Nanobody variants against ribonuclease VapC

The target, ribonuclease VapC: MERSLLDTDVYSEILRSKNPKIVERSDIYRAQFDRFTLSTVTVVELVSGLQRLQRNARIEALLDALDAEEVLPIDLDSATIAGRIHGDLVRTGRTIGHADPMIAAVAIRYALTLVTGNTQHFQRIVDLGYPLRLDDWRS

The starting nanobody, numbered sequentially rather than by an antibody scheme: QLQLVESGGGLVQAGGSLRLSCTASGSTKLMGWFRQGPGKEREFVAVIVTSSGSTYYVDSVKGRFTISRDNAKNTLYLQMNSLKSEDTAVYYCAASPSDPRDRKFYWGKGTRVTVSS

Backbone model:
């Protein structure tokens, strides 16, 4: 397996332990690399969802779980890549959420394979010529 | 606390074969082999999922190495064929226990494999 950045949906599935294919692939990945790699964008998305429901104890549990993982920030280089991706998508009439260009940019910035269940959405970034590699742990 | 005991390392000529074994002291959900060559970092070699029997290999060993497990003996094997000098390393057995309360990844002490020309 390649060193990978986990999209928010994949990490949520791991935490819930309900999809056996994702759990199996995550166990193999952790055996090879020890830590999952996430972006701070995923942290924002997960905390936002829990905060909306006022799930404070679950936010604390999430942060405890993340202490063991590699969490990569959006730095100036990543933000610049994200802005270029988002601008290209808007220019070509392809609308995706603001978070996806940022997650893709972190994967590109750190040369990580992006693991997502939404490969069709991220394929649009590959089609624009960005050096984004994709994987799907559901297959 | 899961304990892992490797055996089967040794000196072998290039092109030869060797079989490594690893016995686990308790139930596992995942077992695998890693190796560390001289002056190199430890690298992943192969893994087997205990429940499904699914296997994964690093590309450099695909077609030459076979990971397998004997459930009755709680023993992991690595059959290494067509050995090359670059396969020279200390090979480590590793495992994740079945107990979900124990999230650690456990390691054996390693067994040395030397491939001579």
């Amino acid at each position: 397996m390649e060193r990978s950045l986990l999209d928010t949906d994949v990490y949520s599935e791991i935490l819930r332990s309900k999809n056996p294919k994702i759990v199996e692939r995550s166990d193999i990945y952790r055996a090879q690399f020890d830590r999952f790699t996430l972006s701070t964008v995923t942290v924002v998305e997960l905390v936002s969802g829990l905060q909306r429901l006022q799930r404070n104890a679950r936010i604390e549990a999430l942060l405890d779980a993340l202490d063991a993982e590699e969490v990569l920030p959006i730095d100036l280089d990543s933000a610049t890549i994200a802005g270029r991706i988002h601008g290209d998508l808007v220019r070509t009439g392809r609308t995706i959420g603001h978070a996806d260009p940022m997650i893709a940019a972190v994967a590109i910035r750190y040369a990580l394979t992006l693991v997502t269940g939404n490969t069709q959405h991220f394929q649009r970034i590959v089609d624009l010529g960005y050096p984004l590699r994709l994987d799907d742990w559901r297959s | 606390q899961l304990q892992l005991v490797e055996s089967g390392g040794g000196l072998v000529q290039a092109g030869g074969s060797l079989r490594l074994s690893c016995t686990a002291s308790g139930s596992t959900k995942l077992m695998g082999w890693f190796r560390q060559g001289p002056g190199k970092e430890r690298e992943f070699v192969a893994v087997i999922v205990t429940s499904s029997g699914s296997t994964y290999y690093v590309d450099s060993v695909k077609g030459r190495f076979t990971i397998s497990r004997d459930n009755a003996k709680n023993t992991l094997y690595l059959q290494m064929n067509s050995l090359k000098s670059e396969d020279t390393a200390v090979y480590y057995c590793a495992a994740s226990p079945s107990d979900p309360r124990d999230r650690k990844f456990y390691w054996g002490k390693g067994t040395r494999v030397t491939v001579s020309s």

All structures here, and all effects of mutations on binding, are computed rather than measured.

Design 1. In the starting binder, S52 forms a hydrogen bond with target E24. What does the mutation S52R do?

Prediction: It is predicted to weaken binding, so the starting design remains the current lead. Arginine could in principle pair with glutamate, but the modelled complex is too uncertain to show where this side chain goes.

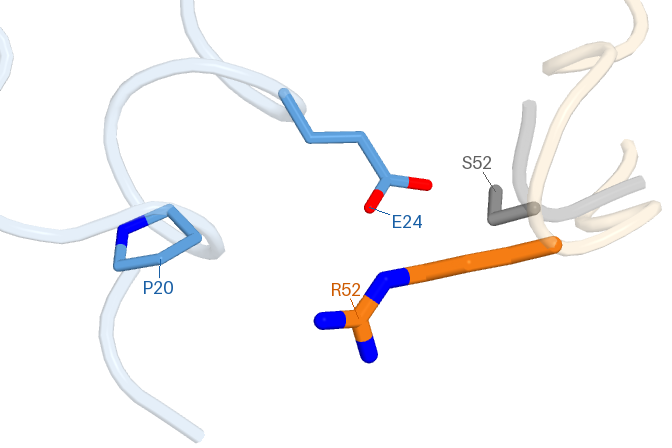
Binder S52R near target P20 and E24, with the old side chain in gray, the new one in orange and target residues in blue. Throughout, dashed lines are the polar contacts of just the one model drawn; the discussion ignores those that don't recur across predictions.

Design 2. How does lysine fare in place of the same serine and its hydrogen bond to target E24, as S52K?

Prediction: Predicted affinity falls, and S52 stays. Again there is no reliable structure to read. The two results suggest that a short hydrogen-bonding side chain suits this spot better than a long, positive one.

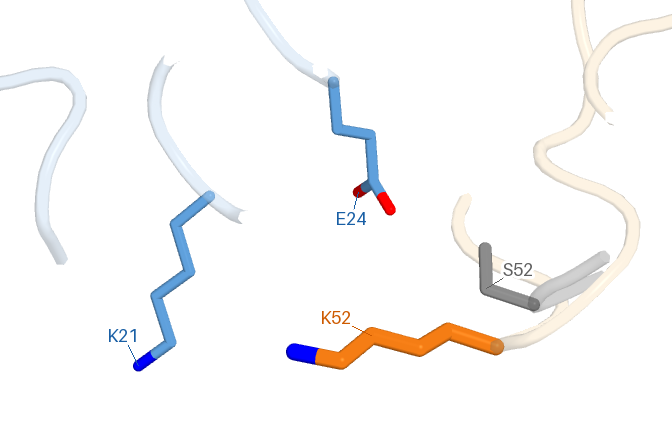
Binder S52K near target K21 and E24.

Design 3. Binder K29 forms a salt bridge with target D27, while binder P97 has no consistent contact. What follows from K29Y with P97G?

Prediction: Predicted binding is stronger, and this design becomes the current lead. Y29 both hydrogen-bonds to target D27 and rests against it. Binder R103 picks up a salt bridge to that aspartate, while binder L30 loses contact with target I28. Tyrosine may help by offering a ring as well as a polar group, but its effect cannot be separated from the backbone freedom that glycine adds.

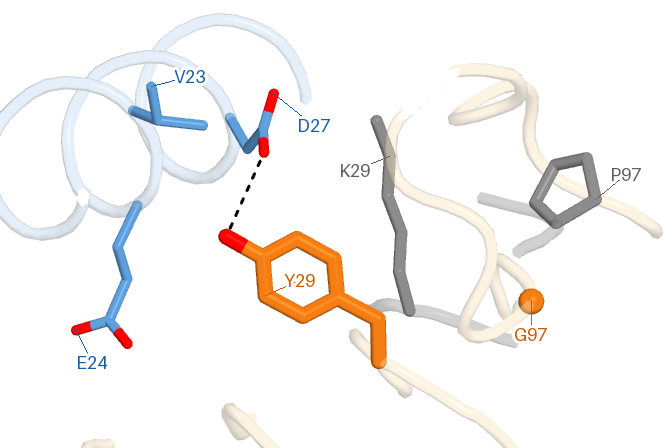
Binder K29Y and P97G, with target V23, E24 and D27.

Design 4. Binder Y29 engages target D27, binder V49 lies against target E24 and I28, and binder R101 has no regular partner. What happens with Y29R, V49A and R101N together?

Prediction: The combination is computed to be favorable, and all three mutations enter the current lead. R29 forms a salt bridge with target D27, A49 touches only target E24, and N101 grazes target S17. Binder L30 and F34 gain contact with target I28 and A31, respectively, while binder R103 loses its salt bridge and sits near the like-charged target R30. The smaller alanine may let its neighbors settle against the target helix, though no single mutation can be credited.

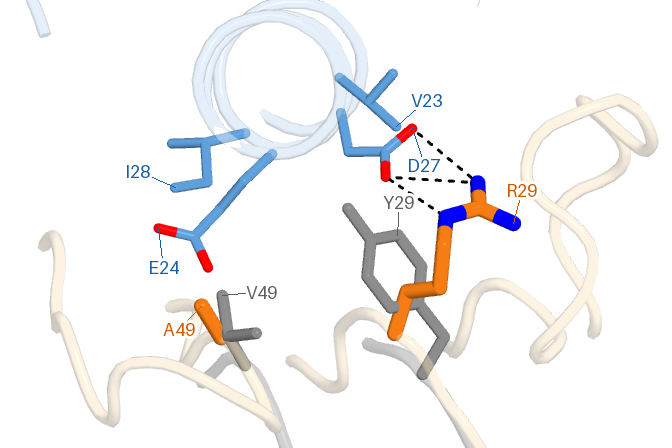
Binder Y29R and V49A, with target V23, E24, D27 and I28.

Design 5. Binder S51 only brushes target E24. Does an aromatic ring, S51F, make a difference?

Prediction: Predicted affinity is about the same, and the current lead keeps S51. The phenylalanine finds no lasting contact with the target, which probably explains why its extra nonpolar surface adds nothing.

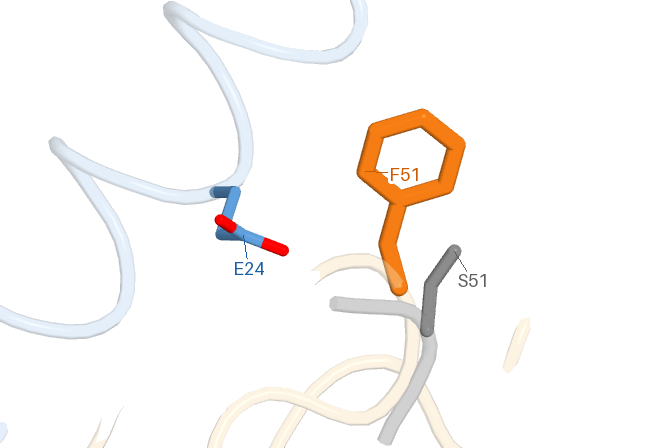
Binder S51F beside target E24.

Design 6. Binder R29 pairs with target D27, binder S54 grazes target E24, and binder F105 rests on target A31. What is the effect of R29L, S54R and F105Y?

Prediction: Predicted affinity falls sharply, and the mutations are dropped. L29 hardly reaches target D27, although binder R103 now pairs with it. R54 forms a salt bridge with target E24 but also presses against the positive target R25. Y105 keeps the contact with target A31 and hydrogen-bonds to the backbone of target D27. Losing the polar group at position 29, or repulsion at 54, may outweigh the new bonds.

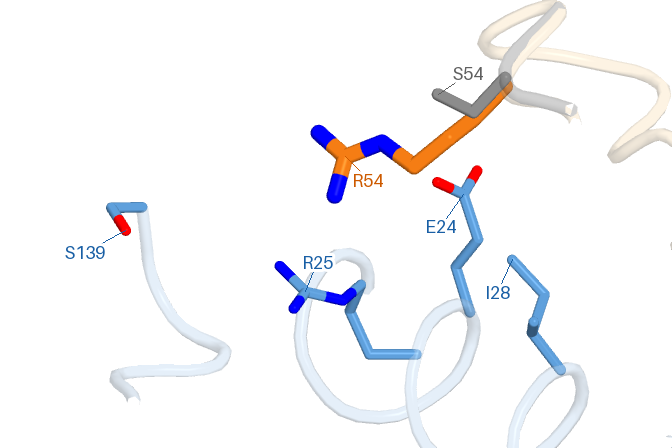
Binder S54R, with target E24, R25, I28 and S139.

Design 7. Binder A49 sits against target E24, which binder S51 brushes, and binder P100 lightly touches target S17 and V23. How do A49L, S51K and P100N fare?

Prediction: They are predicted to weaken binding greatly, so the current lead stands. L49 touches target E24 just as alanine does, and neither K51 nor N100 holds a contact. These small differences do not explain so large a loss. Crowding by leucine and the loss of proline's rigidity are both possible.

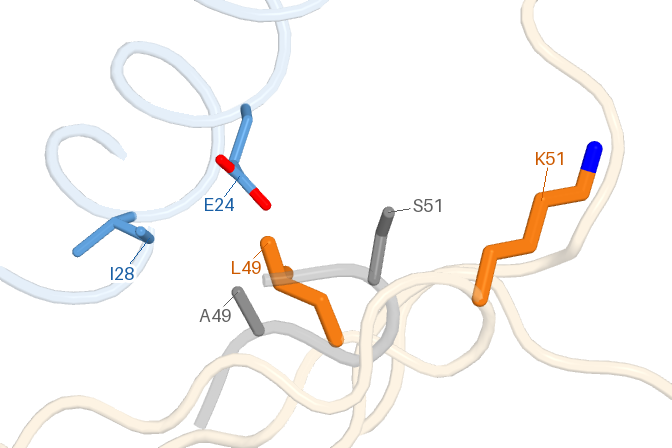
Binder A49L and S51K, with target E24 and I28.

Design 8. Binder S52 hydrogen-bonds to target E24, binder Y56 lies against target M1 and I28, and binder P100 skims target S17 and V23. What comes of S52G, Y56G and P100A?

Prediction: Predicted binding is much weaker, and none is kept. G52 and A100 have no stable contacts, and G56 only grazes target I28 and Q32. Binder L30 and F34 also come away from target I28 and A31. The missing serine hydrogen bond is a plausible cause, and adding two glycines while removing a proline may loosen the binding surface.

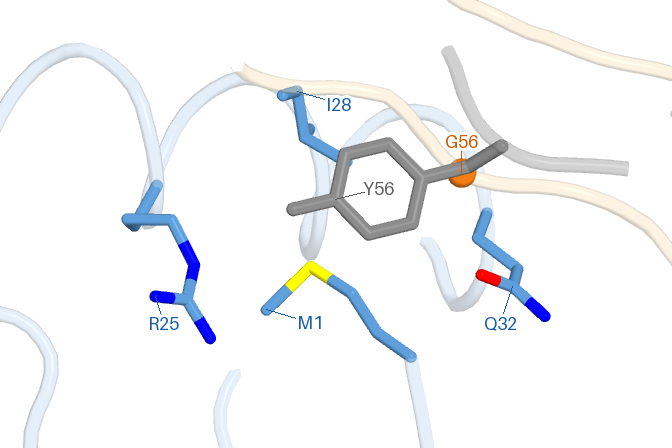
Binder Y56G, with target M1, R25, I28 and Q32.

Design 9. Binder N101 makes only glancing contact with target S17. What does N101S do on its own?

Prediction: Predicted affinity rises, and S101 joins the current lead. Serine touches target S17 just as lightly, so although the gain belongs to this mutation, that contact does not account for it.

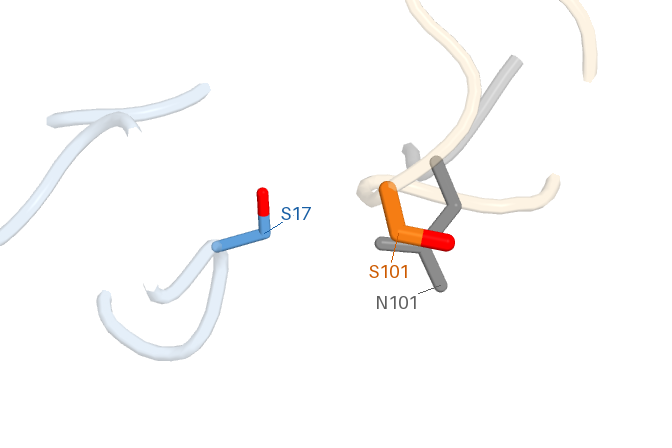
Binder N101S beside target S17.

Design 10. Binder A49 contacts target E24, and binder Y56 covers target M1 and I28. What is the result of A49H with Y56N?

Prediction: The pair is computed to be unfavorable and is not carried forward. H49 still meets target E24. N56 touches target I28 and hydrogen-bonds to target Q32 and the backbone of target M1. Binder V47 gains contact with target A31, and binder S54 bonds to target E24, but binder L30 and P100 lose their packing against target I28 and V23. New hydrogen bonds must replace bonds to water, so they may not repay the lost nonpolar contact.

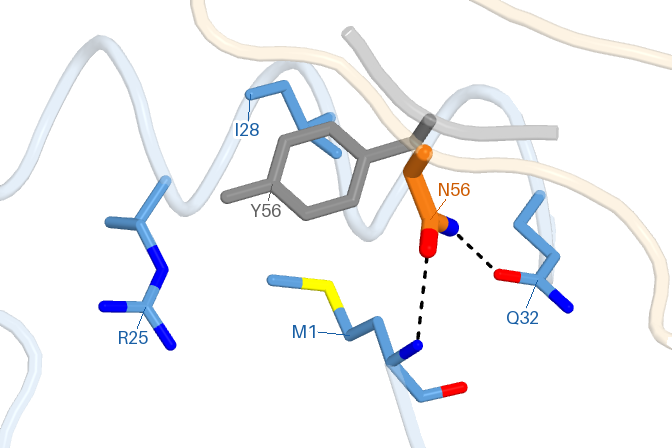
Binder Y56N, with target M1, R25, I28 and Q32.

Design 11. Binder A49 touches target E24, and binder T55 has no consistent partner. In the current lead, binder P100 rests on target V23 and hydrogen-bonds through its backbone to target S17. What do A49V, T55I and P100R do?

Prediction: Predicted affinity falls steeply, leaving the current lead unchanged. V49 reaches target E24 and I28, I55 stays clear, and binder S54 gains a hydrogen bond to target E24. R100 still touches target V23 and adds a salt bridge to target D27, but the bond to target S17 disappears, as does one from the backbone of binder R103 to target R30. Proline may hold this loop in a useful shape, though the other mutations could share the blame.

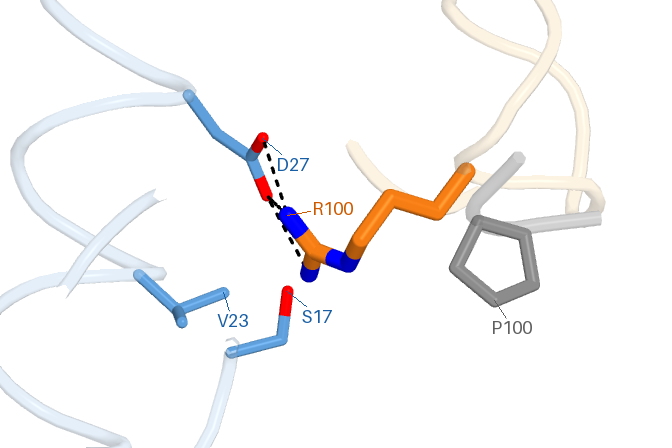
Binder P100R, with target S17, V23 and D27 and the old binder laid onto the new pose.

Design 12. Binder R29 forms a salt bridge with target D27, binder Y56 lies on target M1 and I28, and binder G97 holds no contact. What happens with R29Y, Y56A and G97P?

Prediction: They are predicted to strengthen binding, and all three pass into the current lead. Y29 hydrogen-bonds to and leans on target D27, A56 just skims target M1, I28 and Q32, and P97 has no regular partner. The binder shifts: its L30 and V47 leave target I28, its F34 leaves target A31, and its Y57 backbone gains a hydrogen bond to target Q32. Removing the ring at position 56 may permit this new fit, but this design alone cannot show that.

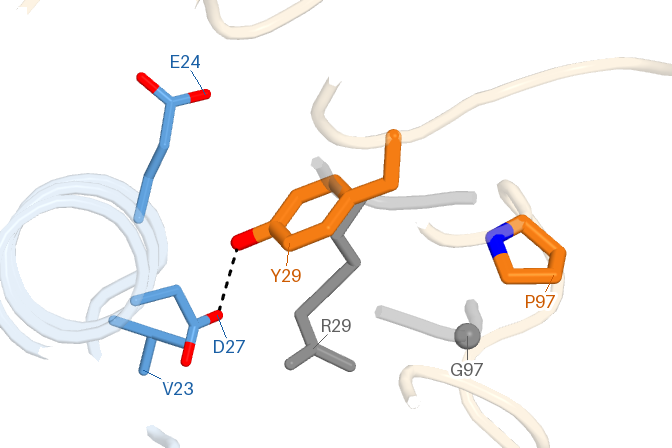
Binder R29Y and G97P, with target V23, E24 and D27.

Design 13. Binder A56 makes only faint contact with target M1, I28 and Q32. What if A56Y alone puts the tyrosine back?

Prediction: Predicted binding is weaker, so A56 stays. Y56 lies against target M1, R25 and I28 and hydrogen-bonds to that arginine. Binder L30 and V47 regain target I28, and binder R103 pairs with target D27. However, binder F44 loses target A31, and the binder Y57 backbone loses target Q32. The fit that alanine allows appears to be worth more than the added contacts.

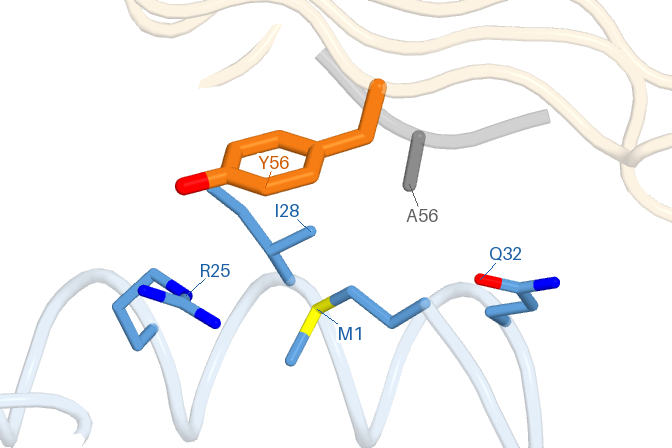
Binder A56Y, with target M1, R25, I28 and Q32.

Design 14. Binder L30 rests on target D27, and binder A49 on target E24. How does L30I with A49V compare?

Prediction: Predicted affinity falls, and neither mutation is retained. I30 contacts target I28 instead, V49 spans target E24 and I28, and binder S54 hydrogen-bonds to target E24. The bond between the binder Y57 backbone and target Q32 is again lost. These side chains branch close to the backbone and may nudge the binder out of its preferred fit.

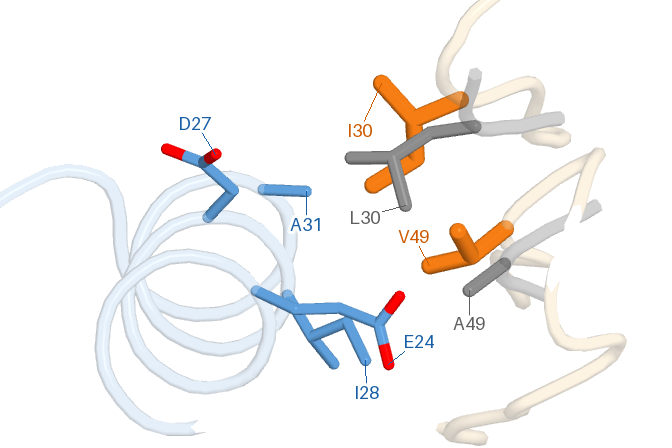
Binder A49V and L30I, with target E24, D27, I28 and A31.

Design 15. Binder Y29 and L30 both engage target D27, while binder S54 grazes target E24 and I28. What follows from Y29T, L30E and S54D?

Prediction: The set is computed to be strongly unfavorable, and the current lead holds. The binder cannot be placed reliably, so its contacts are unknown. Repulsion between the new carboxylates and target E24 and D27 is a reasonable guess, as is the loss of the tyrosine ring.

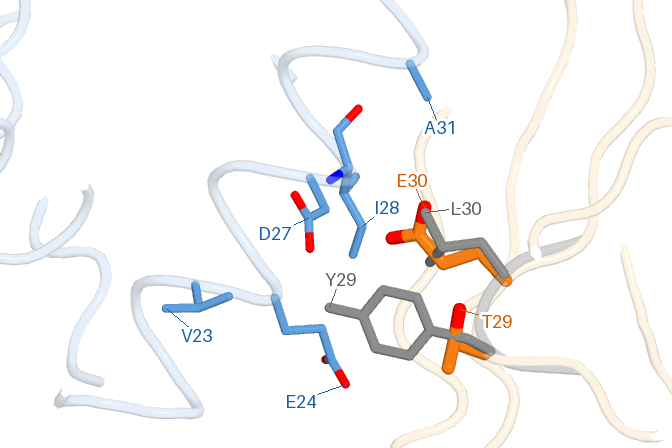
Binder L30E and Y29T laid onto the earlier design's pose, with target V23, E24, D27, I28 and A31.

Design 16. Binder Y29 lies against target D27 and hydrogen-bonds to it. What does Y29R do by itself?

Prediction: It is predicted to weaken binding, so Y29 remains. R29 forms a salt bridge with target D27, and binder F34 and V47 regain target A31 and I28. Yet binder F105 loses target A31, and binder Y57 loses its backbone bond to target Q32. Tyrosine seems to support this fit better than a charge pair does. The same mutation is part of the gain in design 4, where its companions or the different background may be responsible.

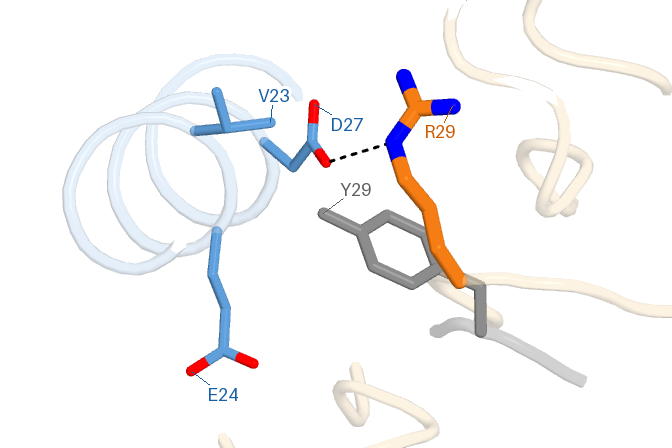
Binder Y29R, with target V23, E24 and D27.

Design 17. Binder A56 skims target M1, I28 and Q32. How does a flexible nonpolar side chain, A56M, fare here?

Prediction: Predicted binding is far weaker, and alanine is kept. M56 settles against target M1 and R25, and the binder moves. Its F34 gains target A31 and Q32 and its V47 gains target I28, but its F44 loses target A31 and its Y57 loses the bond to target Q32. Tyrosine at 56 causes the same losses, suggesting that bulk here obstructs the preferred fit.

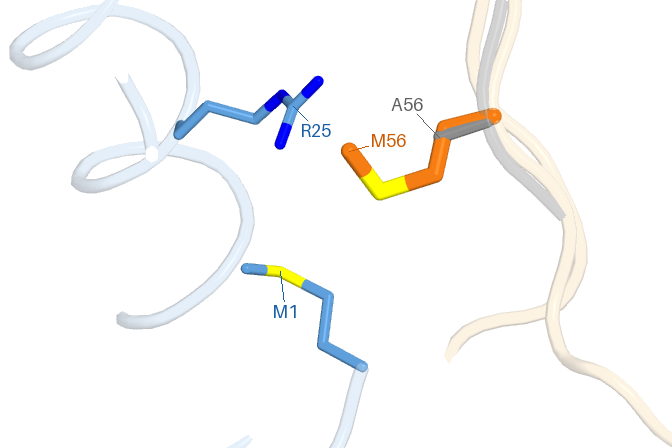
Binder A56M, with target M1 and R25 and the old binder laid onto the new pose.

Design 12 ranks best overall, with a confidently modelled interface and far stronger predicted binding than the start. It carries K29Y, V49A, Y56A and R101S: QLQLVESGGGLVQAGGSLRLSCTASGSTYLMGWFRQGPGKEREFVAVIATSSGSTAYVDSVKGRFTISRDNAKNTLYLQMNSLKSEDTAVYYCAASPSDPSDRKFYWGKGTRVTVSS

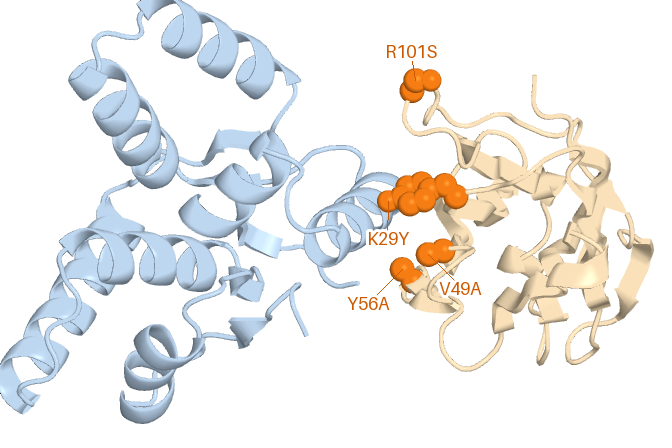
The whole final complex, with the target in pale blue, the binder in pale orange and side chains that differ from the start as orange spheres.

The predictions favor a binder that fits closely along the target's helical surface from E24 to Q32. Target D27 is best served by tyrosine at binder position 29, with L30 alongside. Target E24 takes a hydrogen bond from binder S52 and contact from the small binder A49. The binder's aromatic F44 and F105 cover target A31, and F44 also meets target Q32. Alanine at binder position 56 appears to leave room for the Y57 backbone to bond to that glutamine. Serine is favored over asparagine at binder position 101, and A49 and P100 look worth keeping, although they are only ever changed alongside other residues.

The predictions disfavor long positive side chains at binder position 52 and, in the final fit, bulk at 56 or arginine at 29. Less certainly, they disfavor acidic residues at 30 and 54, which face the target's own acids. Extra salt bridges or packing are not expected to help when they displace the contacts that define this fit.